# Shaping a minibinder for a Halococcus polyketide cyclase/dehydrase

The target was a polyketide cyclase/dehydrase from Halococcus.

Target sequence: MDFEYRVRVAAPATDVFSFVADPRNDRQWKDRVVAVDEFDGGMAVGARWTRVVRTAGGRSENVEECTRYEAPTTFGYRTVVGRTPVEVTYTLATCDGETVVIYTGSMAFRGRMRVLAPFVRGRIERGIGSSVDRLVERFEPTTADRTDAAVSSEPAV

Starting binder: GIKIKIEKEGDLIWTFIFYRDENGNRKLKVIVYDLYDGETEVKIYTEEQVRKLPKDSYDFVKDLFYSV

Computed backbone of the complex, before any changes:
């Protein structure tokens, strides 16, 4: 399953890149991420970390490896150990003091999920989209400052 | 009548309901319950949509779908 999201984030590319390229931040914006272990802050191609995700049956661990690191424009990684391998790329470009983020990737379903996942493709895509929405919200002015304006400006989506 | 198949994988429960509608047309209703957030989603597939499923997914449902 492939995905692509294109969003505008109200922050400079260096700030957005520093946030997304540090997997220790994943629990702030990615659903179901509980913890990130075995990462000391030294991001580079070949760097690895363990991402702990919560499921109804308990926790599972994915080992991820950085495949691309070009600050502040490109960060990529892939799963090297895990039940549902992913490959992900973030591409960032500056636009009028804001950042356009292109978030692309693929998920390789295995076992029973290969059979079942087509029936829930829309749900999976909405979950990824919800995480992207939290990334955008993370850099917006405070929620209290935006609440009435955001409600009045969002009905089309 | 109606045939039902239930699958659990990870934090999702799939309920597949195979039936004929009021016009006699075969339908597949898929109910997905997420144990983590408690959300439920429902989608109804026509025969044309069932035939367009990826091969492994089609093979998973075809015998029950055509048994009703």
């Amino acid at each position: 399953m492939d995905f692509e999201y294109r969003v505008r984030v109200a922050a400079p590319a260096t700030d957005v890149f520093s946030f997304v390229a540090d997997p220790r931040n994943d629990r702030q914006w990615k659903d179901r991420v509980v913890a990130v272990d075995e990462f000391d802050g030294g991001m580079a191609v070949g760097a690895r970390w363990t991402r702990v995700v919560r499921t109804a049956g308990g926790r599972s661990e994915n080992v991820e490896e950085c495949t691309r690191y070009e600050a502040p424009t490109t960060f990529g990684y892939r799963t090297v150990v895990g039940r549902t391998p992913v490959e992900v790329t973030y591409t960032l470009a500056t636009c009028d003091g804001e950042t356009v983020v292109i978030y692309t990737g693929s998920m390789a379903f295995r076992g029973r999920m290969r059979v079942l996942a087509p029936f829930v493709r829309g749900r999976i895509e909405r979950g990824i989209g919800s995480s992207v929405d939290r990334l955008v919200e993370r850099f917006e002015p405070t929620t209290a400052d935006r609440t009435d304006a955001a409600v009045s400006s969002e009905p089309a989506v | 009548g109606i045939k039902i198949k239930i699958e659990k994988e990870g934090d999702l429960i799939w309920t597949f309901i195979f039936y004929r509608d009021e016009n006699g047309n075969r339908k597949l209703k898929v109910i997905v319950y997420d144990l983590y957030d408690g959300e439920t989603e429902v989608k109804i597939y026509t025969e044309e949509q069932v035939r367009k499923l990826p091969k492994d997914s089609y093979d998973f449902v075809k015998d029950l779908f055509y048994s009703v």

All structures and binding outcomes here were computed, not measured.

## The helical face and its arginines

The first mutant combined Glu9Asp and Ser57Ile. Binder Glu9 had touched target Met113 and formed a salt bridge with Arg112, while Ser57 had hydrogen-bonded to the target's Val115 backbone and leaned on Phe119. Adding these replacements was predicted to make binding much weaker, so the starting design remained the template. No reliable complex emerged to explain this, though isoleucine could not have made serine's side-chain hydrogen bond.

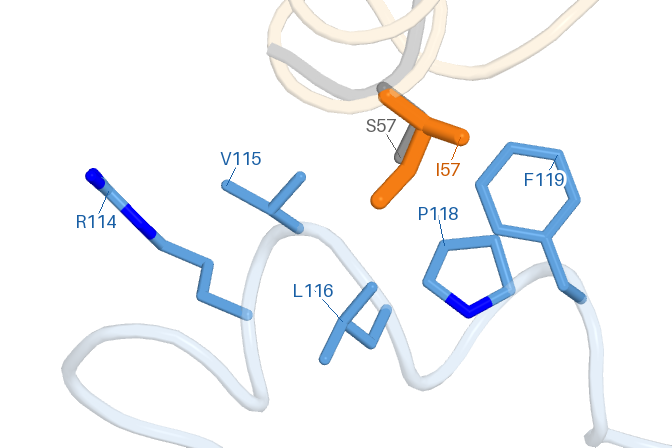
Ser57Ile, overlaid on the template's pose near target Val115 and Phe119, with the old side chain gray, the new one orange and target residues blue. These views use one predicted model apiece and draw its polar contacts as dashes; the discussion ignores those that don't recur across predictions.

Asp34Ile and Asp56Gln removed acids that had paired with target Arg32 and Arg123, and with Arg114, respectively. This mutant was expected to bind about as avidly as the template, which stayed. Ile34 still lay against Arg123, and Gln56 only grazed the target. Binder Glu39 picked up a salt bridge to Arg123, perhaps compensating.

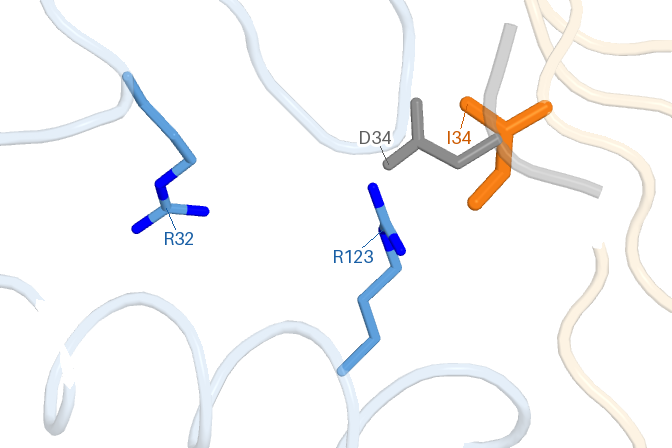
Asp34Ile beside target Arg32 and Arg123.

Next came Glu41Pro and Leu53Met. Glu41 had bridged target Arg123 and Arg126, and Leu53 had rested on Phe119. Predicted affinity fell, and neither was kept. Met53 preserved its contact, but Pro41 hardly reached Arg126. Proline lacks a charge and suits strands poorly, making it the likelier cause.

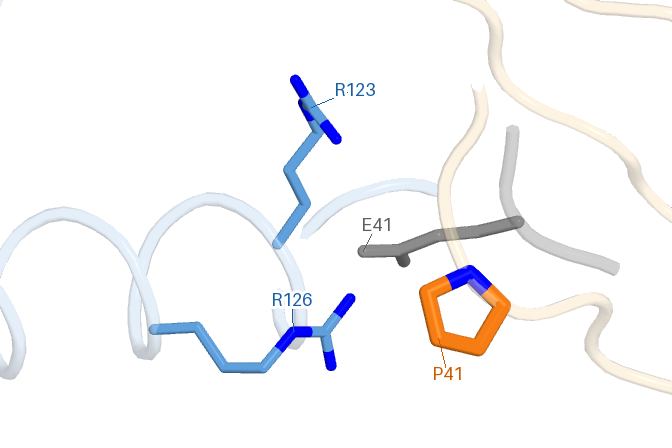
Glu41Pro beside target Arg123 and Arg126.

Leu12Tyr was paired with Glu41Asp, which shortened that same acid; Leu12 had only brushed target Val120 and Arg123. Modelled binding improved, and this became the template. Tyr12 settled against Val120, Asp41 kept both salt bridges, and binder Asp11 gained a hydrogen bond to the target's Ala56 backbone. The larger ring may have filled space that leucine left empty.

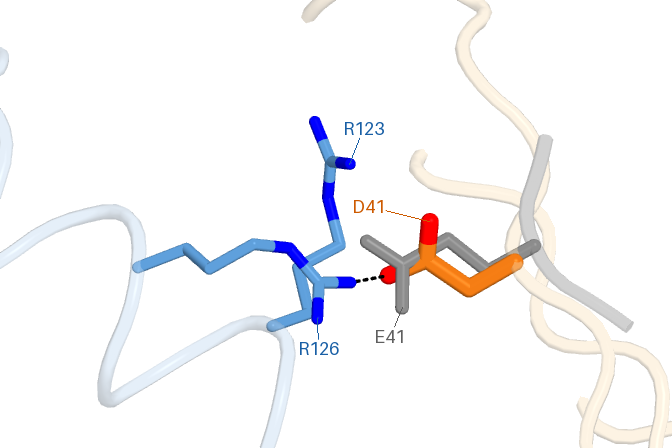
Glu41Asp beside target Arg123 and Arg126.

Trp14Phe and Tyr36Ser both trimmed aromatics. Trp14 had covered target Met113, Leu116 and Val120, hydrogen-bonding to the Leu116 backbone, and Tyr36 had lain against Arg32, Arg54 and Thr55. The mutant was predicted to bind more readily, and both were carried forward. Phe14 lost the hydrogen bond but added Phe119 to its hydrophobic contacts, while Ser36 hydrogen-bonded to Arg32. Either smaller residue may have allowed a closer fit.

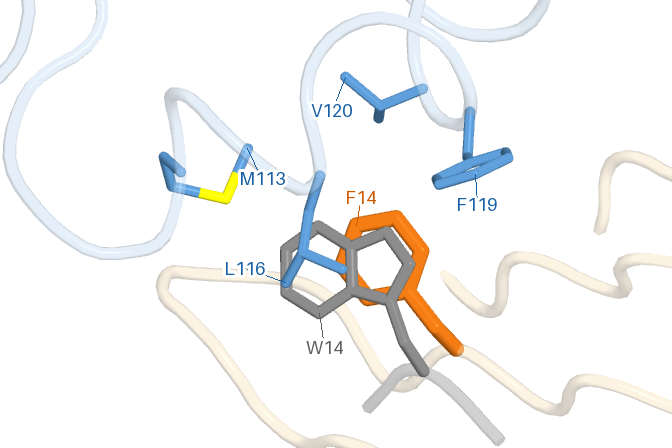
Trp14Phe among target Met113, Leu116, Phe119 and Val120.

Glu9Tyr and Leu35Lys followed. Glu9 had paired with target Arg112 and touched Met113 and Leu116; Leu35 had touched Ala56. Adding them was predicted to weaken binding greatly, and they were dropped. Tyr9 reached Ala56 but gave up the salt bridge, Lys35 found no lasting partner, and binder Asp11 lost Arg32. Removing an acid and adding a base probably suited this arginine-rich surface badly.

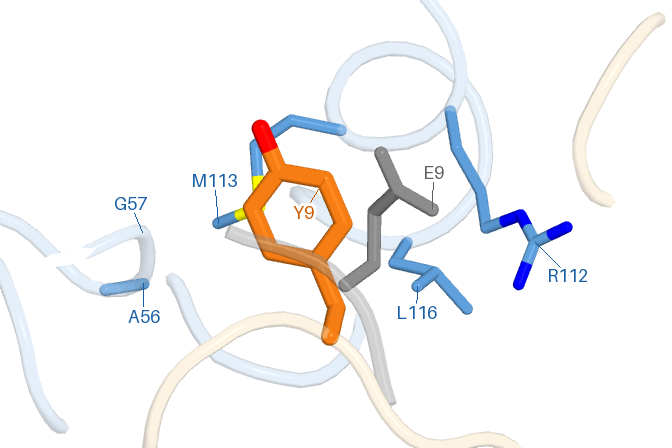
Glu9Tyr near target Ala56, Arg112, Met113 and Leu116.

Phe16Lys and Pro54Val altered residues that had packed against target Leu116 and Phe119, and against Pro118, respectively. The mutant was expected to bind far less avidly than the template and was set aside. It yielded no dependable pose, but a positive charge on a hydrophobic patch and a loop loosened by losing proline were both plausible causes.

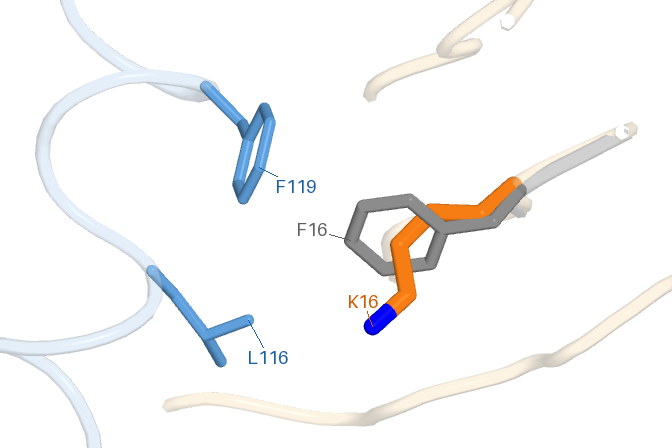
Phe16Lys, overlaid on the template's pose beside target Leu116 and Phe119.

Asp34Gln and Asp41Ser neutralized the partners of target Arg32 and Arg123, and of Arg126, respectively. Computed affinity fell, leaving the template unchanged. Gln34 still hydrogen-bonded to both its arginines, whereas Ser41 scarcely met the target. Since isoleucine at 34 had been tolerated, losing the acid at 41 looked more costly.

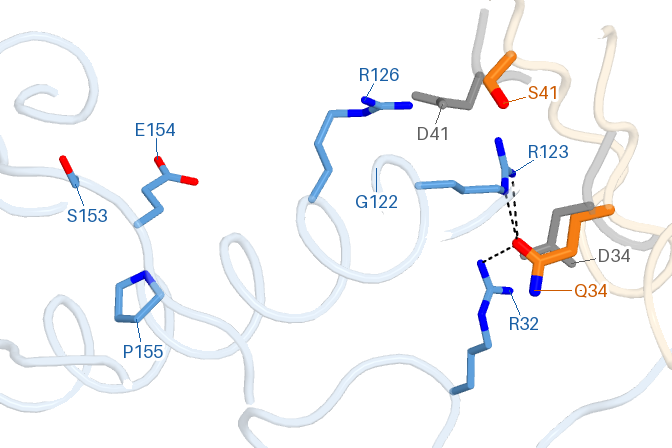
Asp34Gln and Asp41Ser near target Arg32, Arg123 and Arg126.

## The loops and the neighbouring hydrophobic patch

Asp11Pro and Tyr12Arg changed adjacent residues. Asp11 had bridged target Arg32 and Arg83 and contacted Thr55 and Ala56, while Tyr12 had covered Met113 and Val120. Modelled binding worsened sharply, and neither was retained. Pro11 touched only Ala56, and Arg12 sat close to target Arg32, probably replacing attraction with repulsion.

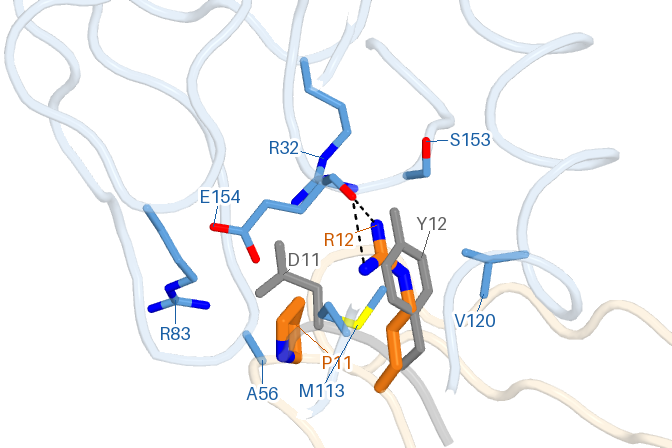
Tyr12Arg and Asp11Pro near target Arg32, Ala56, Arg83, Met113 and Val120.

Thr40Asp came with a return of Ser57Ile. Thr40 had made a backbone hydrogen bond to target Arg126, and Ser57 had bonded to Val115 beside Pro118 and Phe119. The mutant was predicted to bind much less readily and was discarded. Both hydrogen bonds vanished, although Ile57 packed against the same neighbours. Nonpolar bulk seemed a poor substitute for the hydroxyl, but Ser57Ile was never tested alone.

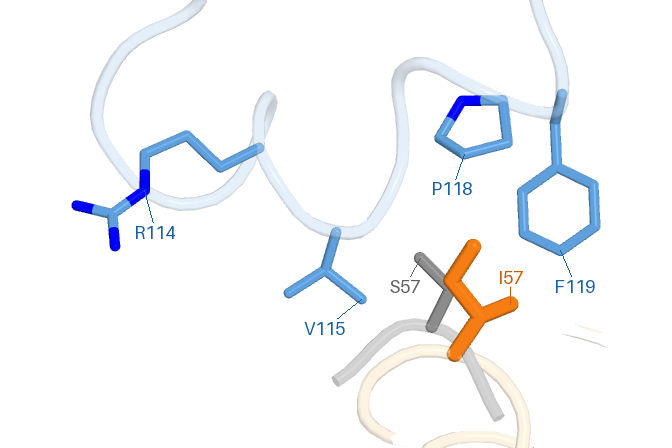
Ser57Ile beside target Val115, Pro118 and Phe119.

Tyr12Glu and Phe14Thr removed the rings that together covered target Met113, Leu116, Phe119 and Val120. These replacements were predicted to make binding far weaker, so the template stood. Glu12 formed a salt bridge with Arg123, but Thr14 merely skimmed Val120 and binder Asp11 lost its salt bridges. The new ion pair apparently could not repay those losses.

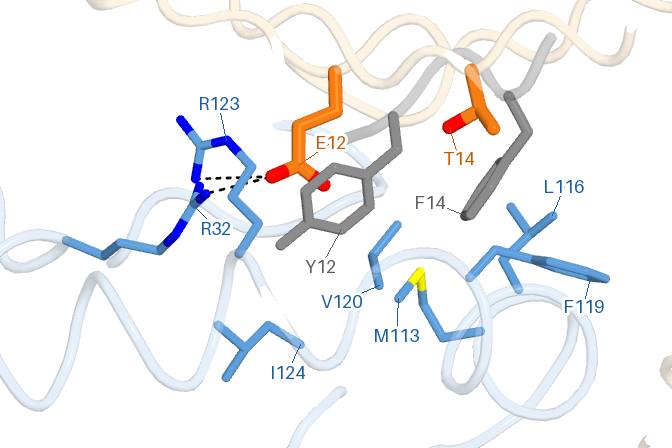
Tyr12Glu and Phe14Thr near target Met113, Leu116, Phe119, Val120 and Arg123.

Ser36Thr was combined with Phe60Leu. Ser36 had hydrogen-bonded to target Arg32 and touched Arg54 and Thr55; Phe60 had rested on Val115 and Leu116. This mutant was expected to bind more avidly and became the template. Thr36 kept its hydrogen bond, packed against Arg32 and added a backbone hydrogen bond to Arg54, while Leu60 retained only Val115. Threonine's branching may have steadied the loop, though Leu60 could also have contributed.

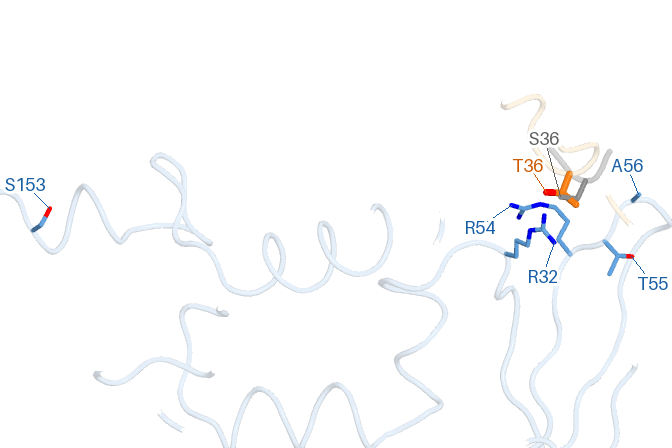
Ser36Thr beside target Arg32, Arg54 and Thr55.

Gly10Thr and Phe16Gln came next. Gly10 had just grazed target Ala56, and Phe16 had packed on Leu116 and Phe119. Predicted affinity stayed roughly level, and the template was kept. Thr10 gained Met113, while Gln16 largely withdrew. Either these effects cancelled or position 16 tolerated a neutral polar residue better than lysine.

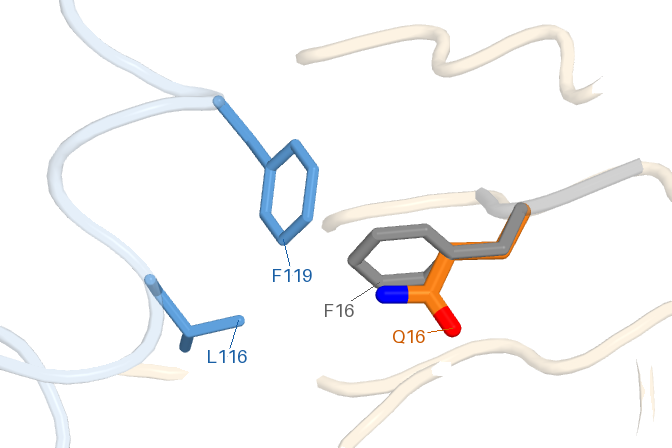
Phe16Gln beside target Leu116 and Phe119.

Asp11Thr and Glu39Val removed two acids. Asp11 had bridged target Arg32 and hydrogen-bonded to the Ala56 backbone, and Glu39 had lain against Arg123. Modelled binding worsened greatly, and both were dropped. Thr11 still touched Thr55 and Ala56, and Val39 still touched Arg123, which pointed to the lost charges and Asp11's polar bonds.

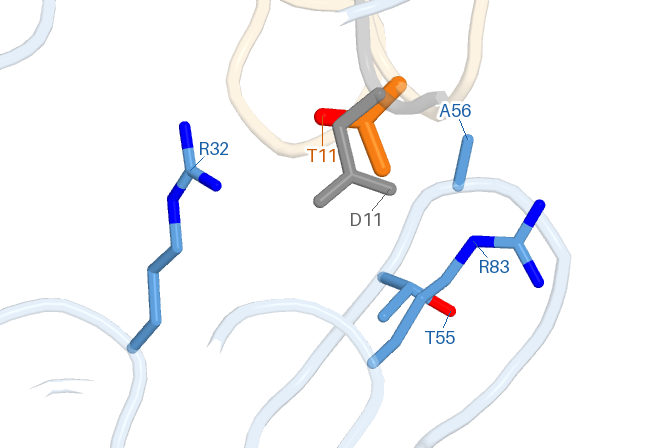
Asp11Thr near target Arg32, Thr55 and Ala56.

Tyr12Leu restored the original residue, alongside Asp56Glu. Tyr12 had hydrogen-bonded to target Arg32 while covering Met113 and Val120; Asp56 had barely reached Val115. The mutant was predicted to bind far less readily and was not adopted. Glu56 gained a salt bridge to Arg114, but Leu12 shifted to Ala56, and binder Asp11 and Asp34 both lost Arg32. Tyrosine may have been organizing that cluster.

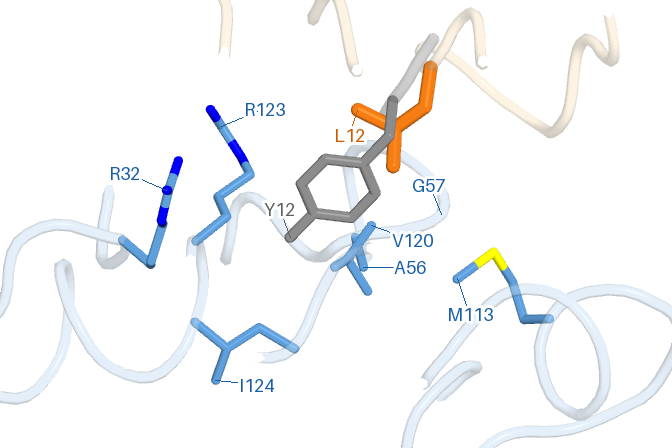
Tyr12Leu near target Arg32, Ala56, Met113 and Val120.

Tyr12Asp removed the same ring and hydroxyl, while Asp41Glu lengthened the partner of target Arg126. Adding them was predicted to weaken binding greatly, leaving the template in place. Glu41 kept its salt bridge. Asp12 paired with Arg123 but abandoned the hydrophobic patch, and binder Asp11 again lost Arg32, suggesting that position 12 was chiefly responsible.

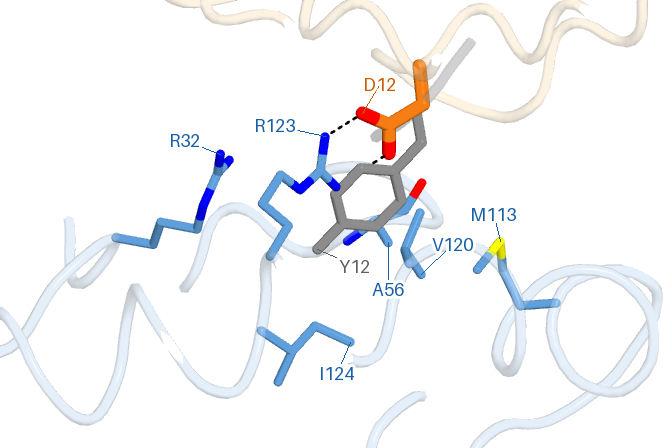
Tyr12Asp near target Arg32, Met113, Val120 and Arg123.

Asp11Glu lengthened the acid paired with target Arg32, and Leu60Met changed a residue resting on Val115. This mutant was expected to bind less avidly and was not kept. Met60 added Leu116 and Phe119, while Glu11 held the Ala56 hydrogen bond but bridged Arg83 instead of Arg32. The acid's reach, as well as its charge, seemed to matter.

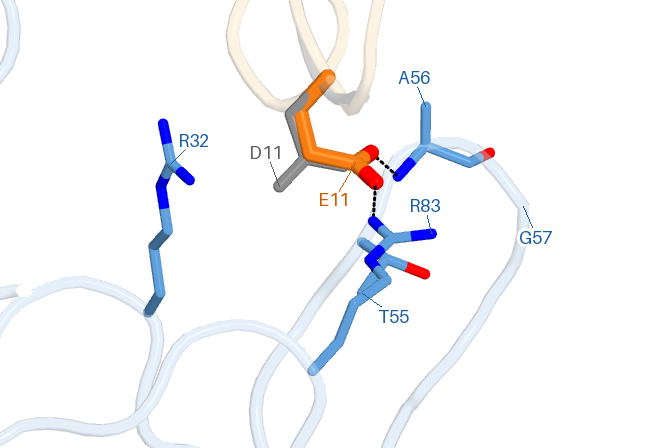
Asp11Glu near target Arg32, Ala56 and Arg83.

Glu9Asp returned with Val32Tyr. Glu9 had packed on target Arg112, Met113 and Leu116, and binder Val32 on Val120. Computed affinity fell steeply, and neither was retained. Asp9 hydrogen-bonded to the Met113 backbone but lost Leu116. Tyr32 reached Arg123 and Arg126, while binder Asp34 and Asp41 stopped packing on Arg123 and Thr40 lost Arg126. The ring may have crowded its neighbours, though the shorter acid could share the blame.

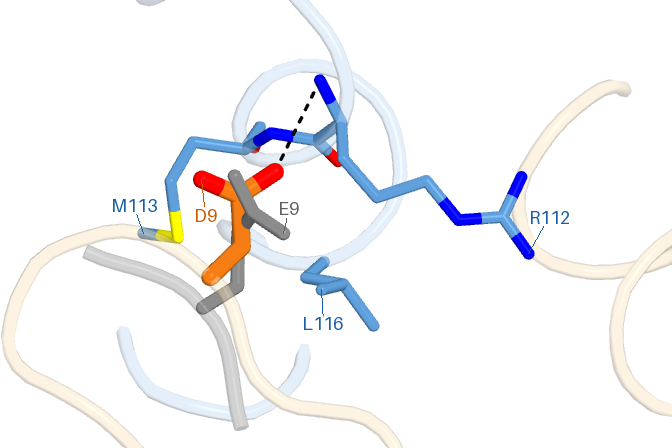
Glu9Asp beside target Arg112, Met113 and Leu116.

## What the target wanted

The best design carried Leu12Tyr, Trp14Phe, Tyr36Thr, Glu41Asp and Phe60Leu. It had a confidently modelled interface and was predicted to bind far better than the starting binder.

Final binder: GIKIKIEKEGDYIFTFIFYRDENGNRKLKVIVYDLTDGETDVKIYTEEQVRKLPKDSYDLVKDLFYSV

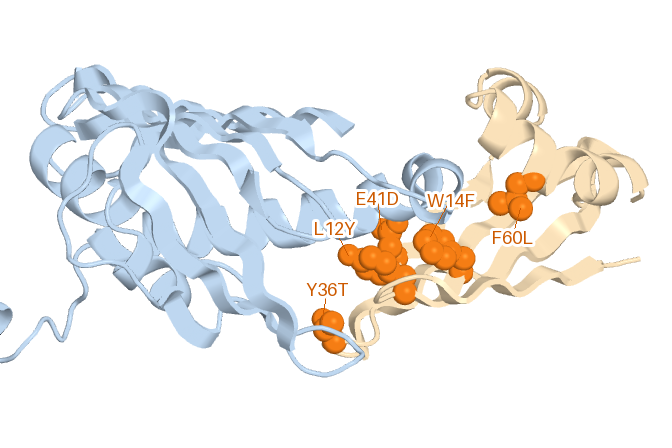
The final complex, with the target pale blue, the binder pale orange and side chains that differ from the start as orange spheres.

The predictions favored hydrophobic cover for the target's Met113, Leu116, Phe119 and Val120, centred on binder Tyr12 and Phe14, with a compact Val32 alongside. Around this they favored acids facing the target's arginines, especially Asp11 at Arg32 and Asp41 at Arg126, with Glu9 lying along Arg112. Small hydroxyl residues suited the edges: Thr36 at target Arg32 and Arg54, and Ser57 at the Val115 backbone. Binder positions 16, 34 and 56 appeared more forgiving.

The predictions argued against adding positive charge, putting proline at binder 11 or 41, enlarging 32 or 57, and trading Tyr12 for an extra salt bridge. Because replacements always came in pairs, each of these preferences remained an inference.